# Side-chain changes in a nanobody modelled against a Microbacteriaceae glutaredoxin family protein

The target is a glutaredoxin family protein from Microbacteriaceae.

Target sequence: MTADTGVTVEAPAITVTIFSKNDCTNCTNTEKQLDRRGVPYREINVQEDTAPREEFGGRTPFEHVVETYGRQMPVVVVNDHARIDWWAGARIDKMLDLVKQFDEVGQLIPEDQRVAR

Starting nanobody, numbered sequentially along the chain: QVQLQESGGGLVQAGGSLRLSCAASGRIFSILLMGWYRQAPGKERELVATIAISGSTKYADSVRGRFTIARDNAKNTVYLQMNSLNPEDTAVYYCNAKGFGSGDDYYYEYWGQGTQVTVSS

Here is the predicted structure of the unmutated complex.
């Protein structure tokens, strides 16, 4: 860590977006696993969050996710500021890799602050 | 499980207008995007216009300003008002509906049978 008064150099925060739908067991299970293991994320429900968004080039979340990523929910998008990675559907292997990635850079939510699921 | 029925096609003189309709029936949860595509002889099917459940629209450049897409959510019906028609608009017009059904991973995309639009010079 190189100190400049009041400044700490740390790895940029990894961002995780889960695109979900209503009545989605795989969405709920993925979210429970990430909550339990302390991975922060935002959720965008493509059936409820229907307005176009600037971050998606003026497309709705539904349009964005199915045109860019996949049609099987959930779609999980990970931006670590070097690249964007993603998966669709229930992918335990990808979820565990994501937990490891967060752990390696010290970005997991501390155990005593995690959502109990 | 969604069925799409188009209507309103036909023969029209250049400069004229037509209004296409497409009614969706069946299990109609989460029709997130409805739209019109067209296919002229010897060409690939191309996007004409889409309208999201929120009312947000998108148009192909070739029809912008001439065509208007609208949606009646109560009737699960999409309309295409086509004005200032020219012979290059001659094609089969297909209705399209996209969304999610109930349960896990039930993405759907349905197409209508198509309605012929012929613009004479």
């Amino acid at each position: 860590m190189t100190a400049d008064t009041g400044v700490t150099v740390e790895a940029p925060a990894i961002t995780v977006t889960i695109f979900s739908k209503n009545d989605c067991t795989n969405c709920t299970n993925t979210e429970k696993q990430l909550d339990r293991r302390g991975v922060p994320y935002r959720e965008i429900n493509v059936q409820e969050d229907t307005a176009p968004r600037e971050e998606f080039g003026g497309r709705t979340p539904f349009e964005h996710v199915v045109e860019t990523y996949g049609r099987q929910m959930p779609v999980v998008v990970v931006n670590d500021h070097a690249r964007i990675d993603w998966w669709a559907g229930a992918r335990i292997d990808k979820m565990l890799d994501l937990v490891k990635q967060f752990d390696e850079v010290g970005q997991l939510i501390p155990e005593d602050q995690r959502v109990a699921r | 499980q969604v069925q799409l029925q188009e209507s309103g096609g036909g023969l029209v003189q250049a400069g004229g207008s037509l209004r296409l309709s497409c009614a969706a029936s069946g299990r109609i949860f989460s029709i997130l995007l409805m739209g019109w595509y067209r296919q002229a002889p010897g060409k690939e099917r191309e996007l004409v216009a889409t309208i999201a459940i929120s009312g947000s629209t998108k148009y192909a450049d070739s029809v912008r300003g001439r065509f208007t897409i609208a949606r009646d959510n109560a009737k699960n019906t999409v309309y295409l008002q086509m004005n200032s028609l020219n012979p290059e608009d001659t094609a089969v017009y297909y209705c399209n509906a996209k969304g999610f059904g109930s349960g896990d991973d039930y993405y759907y995309e349905y197409w209508g049978q198509g309605t012929q639009v012929t613009v004479s010079s």

All structures and outcomes described here come from computational prediction, and none has been measured.

## F100L

F100L is predicted to reduce target engagement relative to the baseline, the best design so far, which here is the starting nanobody. In CDR3, F100 lies against the target's K21, V46, F62, R71 and M73. Leucine keeps K21 and F62 and adds Q47, but no longer reaches the other three. The site probably needs the breadth of an aromatic ring to span its nonpolar surfaces. Phenylalanine is retained.

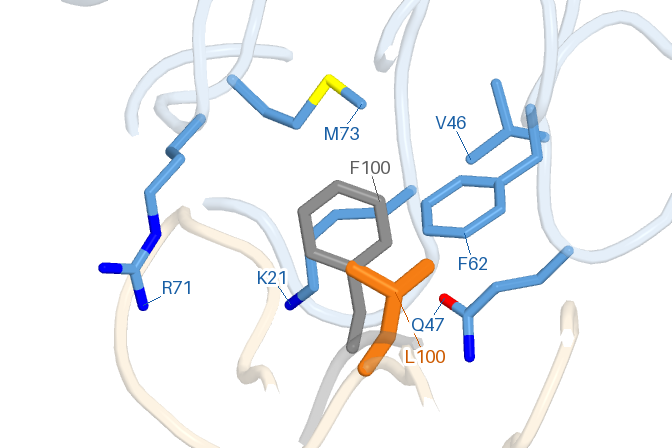
F100L among target K21, V46, Q47, F62, R71 and M73, with the old side chain in gray, the new one in orange and target residues in blue. In every panel, a dashed line is a polar contact in that particular model; the discussion ignores those that don't recur across predictions.

## K58R

Introducing K58R is expected to raise binding to the target. The CDR2 lysine has no persistent contact, whereas arginine forms a salt bridge with E67 on a target helix and rests against the target's R59. This brings two positive charges close together, but flat guanidinium groups can stack, and the salt bridge plausibly outweighs the repulsion. K58R enters the baseline.

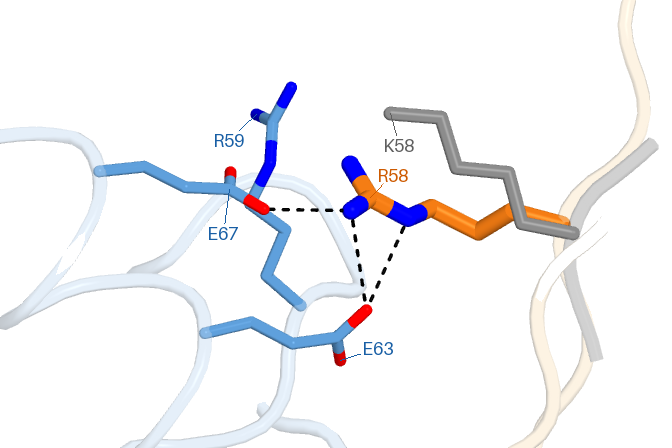
K58R beside target R59, E63 and E67.

## R58Y/D104S

There is reason to expect that R58Y/D104S makes binding much weaker. The mutant has no reliable docked structure, so only the baseline contacts can be examined. Tyrosine cannot reproduce the salt bridge between binder R58 and target E67. Serine shortens D104 in CDR3, which touches the target's C24 and T25 and hydrogen-bonds to the T25 backbone. Either change could be responsible, and neither is kept.

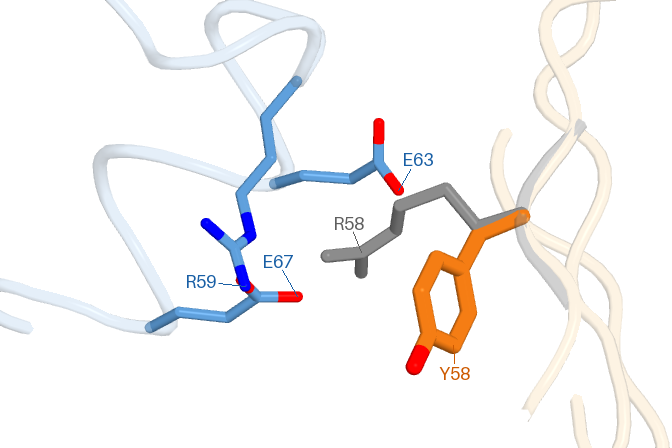
R58Y overlaid on the earlier design's pose, near target R59, E63 and E67.

## S54T/S56D

Carrying S54T/S56D, the binder forms a modelled interaction weaker than that of the baseline. Both positions are in CDR2, facing a target loop. S54 hydrogen-bonds to the backbone of target T50, and threonine still bonds to that residue. S56 touches only target P52, while aspartate adds contacts and hydrogen bonds with T50 and A51.

Elsewhere, however, binder I53 leaves target T50, F100 leaves target R71, and R58 loses its salt bridge to target E67. The local gains may come at the price of a poorer overall fit. Both serines stay.

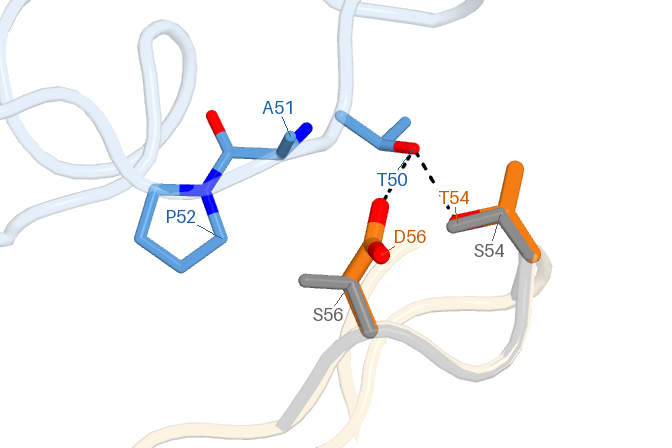
S54T/S56D with target T50, A51 and P52, the old binder superimposed on the new pose.

## I53V/D105L

Should I53V/D105L be adopted, the target is predicted to be held far more weakly. No dependable complex emerges. Valine trims a carbon from the CDR2 side chain that rests on target T50, and leucine removes the charge from D105, a CDR3 residue touching target Q72. The loss of a carboxylate seems the larger chemical disturbance, but this pair cannot separate the two effects. The baseline stands.

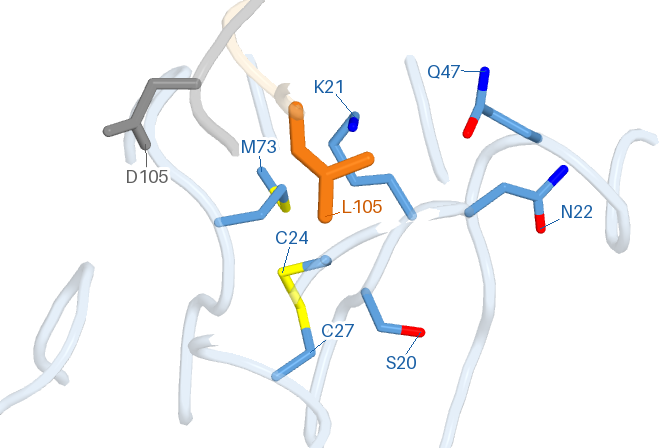
D105L placed on the earlier design's pose, near target K21, C24, Q47 and M73.

## S56R/S102T

In silico, the affinity of S56R/S102T declines relative to the baseline. Where S56 meets only target P52, arginine extends to the target's G58 and R59, bonding to the G58 backbone and forming a salt bridge with E63. Binder R58 meanwhile loses contact with target R59. In CDR3, S102 grazes target K21 and D23, and threonine holds no lasting contact.

As with aspartate at position 56, new contacts there coincide with a loss at binder R58. The larger residue may disturb its neighbour, although the second change prevents a firm attribution. The mutant is set aside.

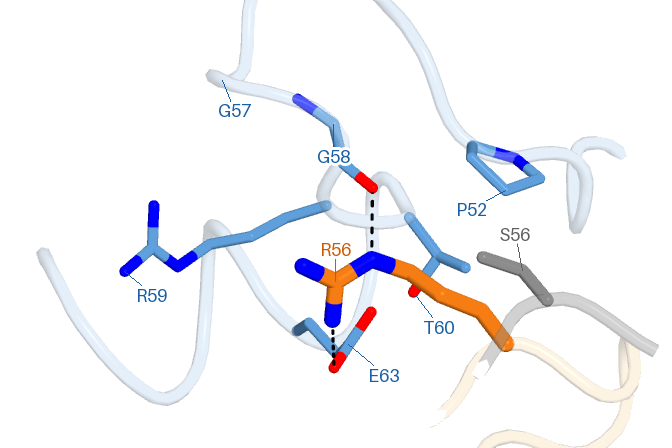
S56R with target P52, G58, R59 and E63.

## S56T/D105I

The predicted effect of S56T/D105I on target engagement is a large reduction, with no trustworthy binding pose. Threonine adds a methyl group at the binder's contact with target P52, and isoleucine replaces the aspartate beside target Q72. This is the second hydrophobic replacement of D105 to accompany such a result, which casts suspicion on that position without isolating it. Neither change is adopted.

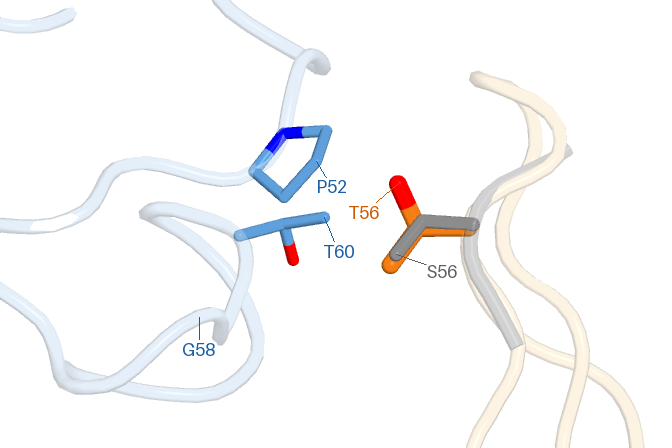
S56T overlaid on the earlier design's pose, beside target P52, G58 and T60.

## L32I/I53Q/S56Y

Introducing L32I/I53Q/S56Y is expected to lower binding sharply. The complex cannot be modelled with confidence. In the baseline, CDR1 residue L32 lies on target Q47 and F62, while I53 and S56 meet target T50 and P52. The mutant moves a branch point, makes a nonpolar contact polar and puts a large ring in place of a small hydroxyl side chain. Any of these might spoil the fit, and all three are discarded.

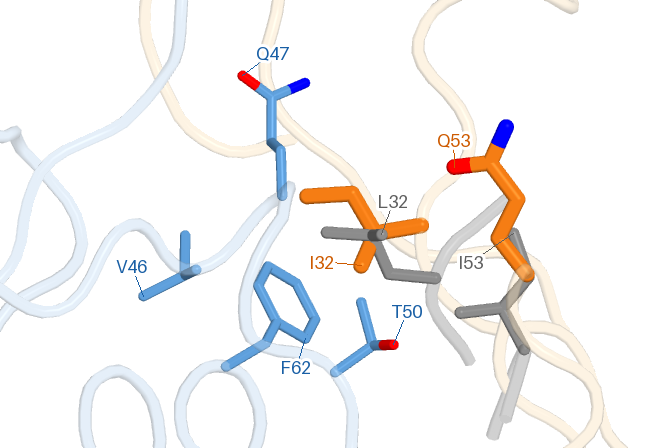
L32I and I53Q near target V46, Q47, T50 and F62.

## T50V/G103S

There is reason to expect that T50V/G103S makes binding neither appreciably stronger nor weaker. The binder's own T50, in CDR2, only brushes target E63, as does the similarly shaped valine. In CDR3, the backbone hydrogen bond from G103 to target K21 disappears with serine.

Binder G101 also loses its bond to K21, but the D104 backbone gains one. Binder S30 and K98 pick up target Q47 and V66, while L33 and F100 give up E63 and R71, respectively. These exchanges appear to balance, suggesting that CDR3 can engage K21 in more than one way. The baseline is unchanged.

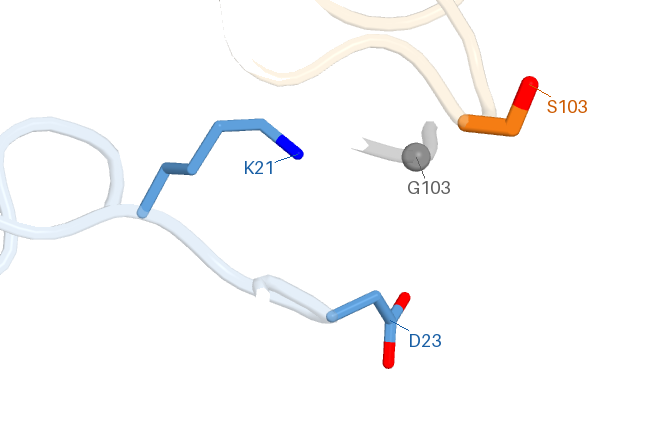
G103S beside target K21 and D23.

## L33K/A52S/D105M

Carrying L33K/A52S/D105M, the binder is predicted to interact far more weakly than the baseline does. No credible pose is obtained. Lysine places a charge where L33 of CDR1 covers target F62 and E63, serine adds a hydroxyl where A52 of CDR2 skims target T60, and methionine removes the acid beside target Q72. Lysine might in principle pair with E63, but it is a less natural partner for the F62 ring. With D105 also altered, the cause is unresolved, and nothing is carried forward.

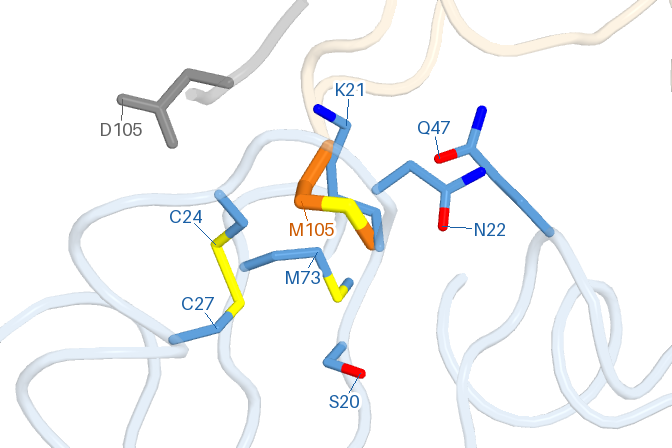
D105M placed on the earlier design's pose, near target K21, C24, Q47 and M73.

## K98L/S102R/Y107M

Should K98L/S102R/Y107M be adopted, the target is expected to be held more weakly. All three changes lie in CDR3. Leucine extends the contact of position 98 from target F62 to V66. Arginine at 102 finds no stable partner, where serine grazed target K21 and D23. Methionine keeps the contacts of Y107 with target F62 and R71, adds V65, V66 and M73, and makes a backbone hydrogen bond with R71.

Binder F100 loses target R71, and the backbone bonding to target K21 shifts from G101 and G103 to D104. Similar shifts occur in T50V/G103S without a clear penalty, so the contacts do not readily explain the decline. The baseline is retained.

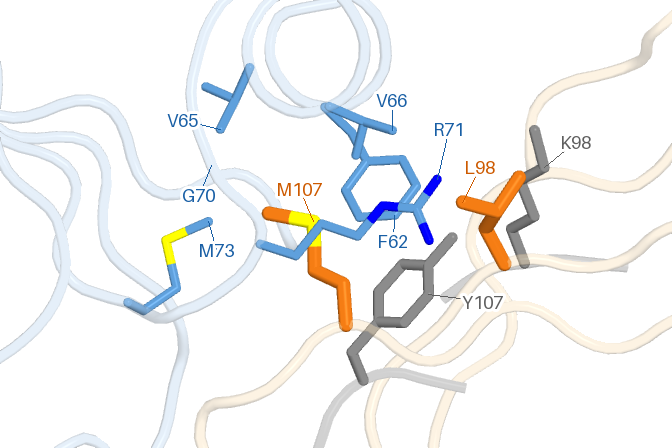
K98L and Y107M against target F62, V65, V66, R71 and M73.

## D105R

In silico, the affinity of D105R falls far below that of the baseline, and the binder has no well-defined placement. This single change shows that position 105 matters more than its modest contact with target Q72 implies. The target's K21 and R71 give the surface facing CDR3 positive charges, which should suit aspartate and oppose arginine. A need for a short acidic side chain would also fit the leucine, isoleucine and methionine mutants. D105 stays.

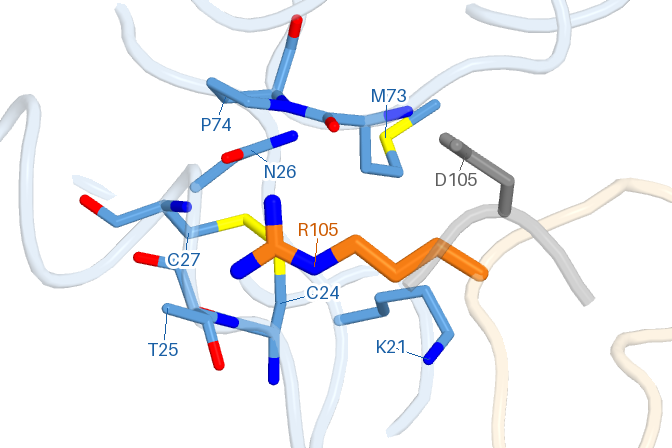
D105R overlaid on the earlier design's pose, near target K21, C24, N26 and M73.

## F100L/D104V

F100L/D104V is predicted to reduce target engagement greatly relative to the baseline. Leucine again touches only target K21, Q47 and F62, giving up V46, R71, M73 and a backbone bond to Q47. Valine loses the contacts of D104 with target C24 and T25, including the hydrogen bond, and bonds to K21 through its backbone instead. New contacts from binder K98 to target V66 and from D105 to target N26 evidently do not compensate.

The drop is larger than for F100L alone, hinting that D104 contributes, although that earlier comparison predates K58R. Both changes are rejected.

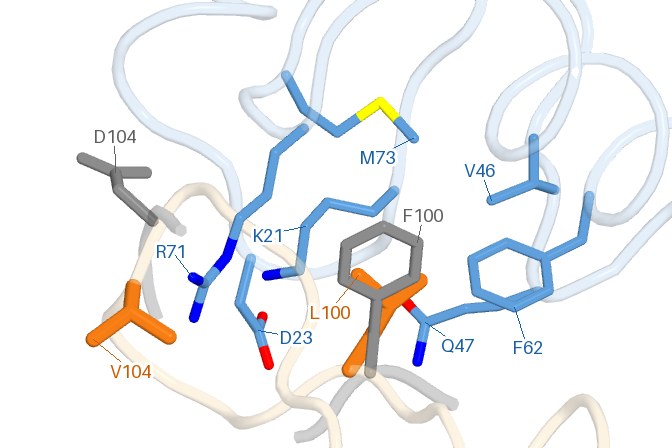
F100L/D104V with target K21, D23, V46, Q47, F62, R71 and M73.

## L32D

Introducing L32D is predicted to lower binding to the target. Leucine lies against target Q47 and F62. Aspartate hydrogen-bonds to Q47 and still touches F62, while binder Y107 loses F62 and D104 gains target N26. A carboxylate is costly to strip of water beside an aromatic ring, and the new hydrogen bonds probably fail to repay that cost. Leucine remains.

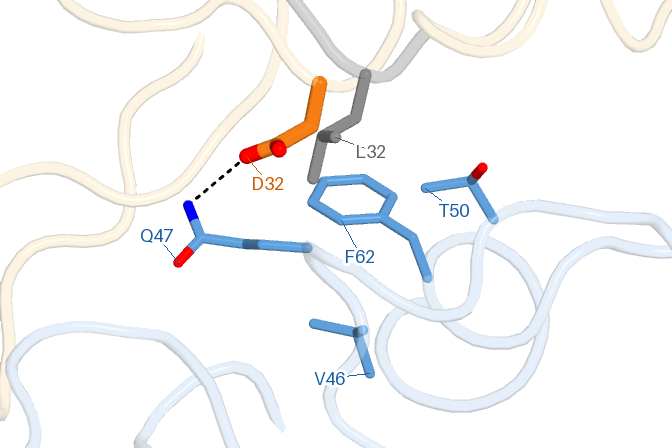
L32D near target V46, Q47, T50 and F62.

## L32I/F100L/Y107R

There is reason to expect that L32I/F100L/Y107R makes binding much weaker. The mutant yields no convincing complex. All three original side chains touch target F62, and the changes reshape one, shrink another and give the third a positive charge near target R71. F100L is already unfavourable alone, but the shares of the other two are unknown. The baseline is kept.

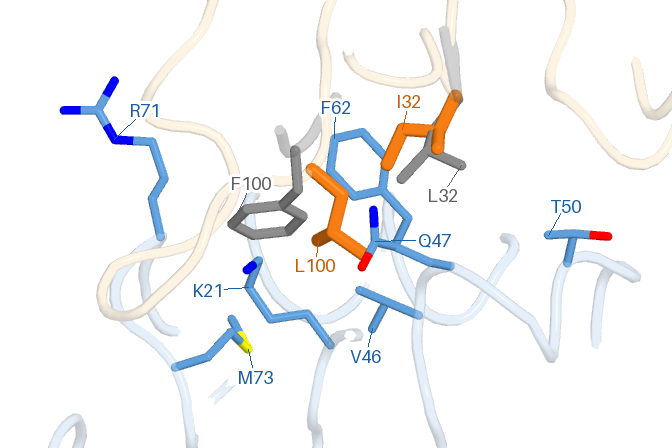
L32I and F100L placed on the earlier design's pose, near target V46, Q47, F62 and M73.

## L33I/K98I

Carrying L33I/K98I, the binder forms a modelled interaction stronger than that of the baseline. Isoleucine at 33 preserves the contacts with target F62 and E63. At 98, lysine touches only F62, while isoleucine covers both F62 and V66, a nonpolar patch on the target helix. Binder D105 gains a salt bridge with target K21, and S30 a hydrogen bond to target Q47. The backbone bonding to K21 passes from G101 and G103 to D104, and F100 loses target R71.

Better hydrophobic packing and the new salt bridge are plausible causes. Leucine at 98 also reaches V66 in a mutant predicted to be weaker, however, so that contact is no guarantee. Neither change can be credited alone, and both join the baseline.

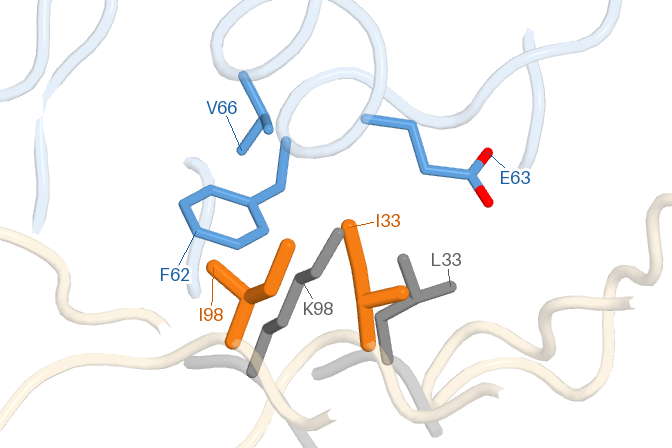
L33I/K98I against target F62, E63 and V66.

## F29S/Y106E/Y108F

Should F29S/Y106E/Y108F be adopted, the target is expected to be held more tightly. F29 in CDR1 has no regular partner, whereas serine hydrogen-bonds to target Q47. In CDR3, glutamate keeps the contacts of Y106 with target R71 and Q72 and adds a salt bridge to R71. Position 108 only skims R71 with either ring, and binder Y107 loses its contact and hydrogen bond with target G70.

The two new polar interactions offer the likeliest explanation, and a further acid suits the basic residues facing CDR3, though no change is tested separately. All three are carried forward.

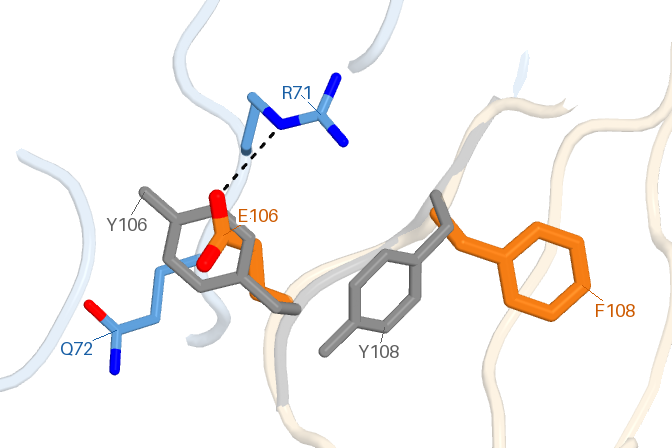
Y106E and Y108F beside target R71 and Q72.

## L32V/F100K/Y107I

In silico, the affinity of L32V/F100K/Y107I declines steeply relative to the baseline. The docking is too uncertain to interpret. Valine shortens the residue lying on target V46, Q47 and F62, and lysine replaces the central ring with a positive charge near target K21. Isoleucine removes the ring that rests on target F62, V66 and R71. Together they probably dismantle much of the packing around F62, and none is kept.

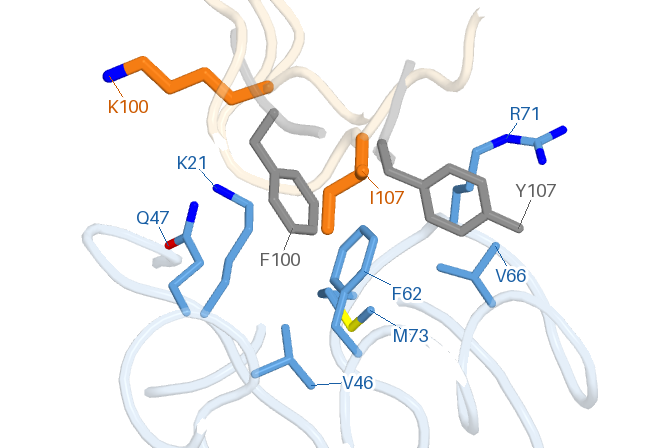
F100K and Y107I among target K21, V46, F62, V66, R71 and M73.

## I98S

The predicted effect of I98S on target engagement is a large reduction. Serine still touches target F62 but cannot reach V66. Binder S29 loses its bond to target Q47, and both the D104 backbone bond and the D105 packing against target K21 are lost, although F100 and G101 recover some earlier contacts. This isolated change suggests that nonpolar bulk at 98 both covers the helix and helps position CDR3. Isoleucine is retained.

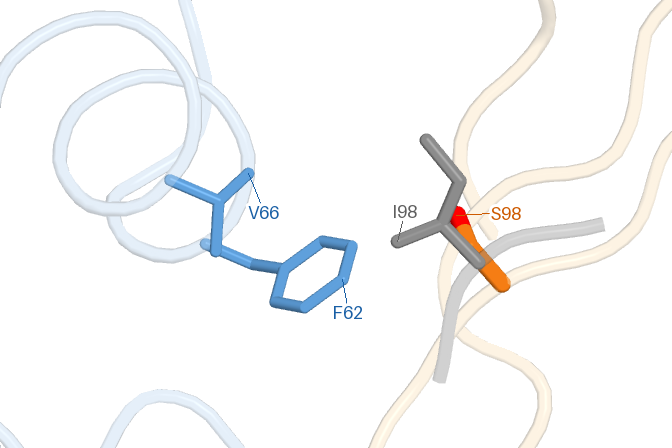
I98S beside target F62 and V66.

## The final design and the target's preferences

The best design combines F29S/L33I/K58R/K98I/Y106E/Y108F. Its interface is modelled with confidence, and it is predicted to bind far better than the starting nanobody.

Final sequence: QVQLQESGGGLVQAGGSLRLSCAASGRISSILIMGWYRQAPGKERELVATIAISGSTRYADSVRGRFTIARDNAKNTVYLQMNSLNPEDTAVYYCNAIGFGSGDDEYFEYWGQGTQVTVSS

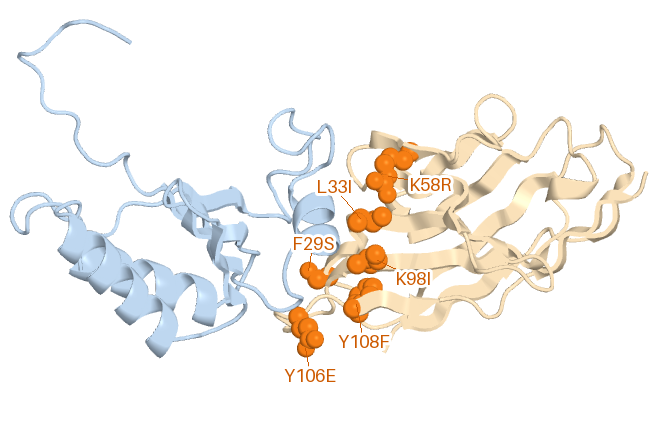
The final complex, with the target in pale blue, the binder in pale orange and side chains that differ from the start as orange spheres.

The predictions favor a hydrophobic core around target F62, built from binder L32, I33, I98, F100 and Y107, with I98 and Y107 extending to V66. Single changes support a nonpolar residue at 32, an aromatic ring at 100 and a substantial hydrophobic side chain at 98.

Around this core they favor complementary charge: binder D105 against target K21, E106 against R71, and R58 against E67. Positions 105 and 58 are supported by single changes, while 106 is tested only in combination. Small polar residues complete the rim, with binder S29 and S30 bonding to target Q47, and S54 and S56 meeting target T50 and P52.

The predictions argue against replacing D105 with a basic or hydrophobic residue, shrinking positions 98 or 100, and placing an acid at 32. Every mutant that enlarges S56 or replaces D104 also scores worse, though always alongside other changes. Additional contacts are most promising when they leave the packing on target F62 and the surrounding salt bridges intact.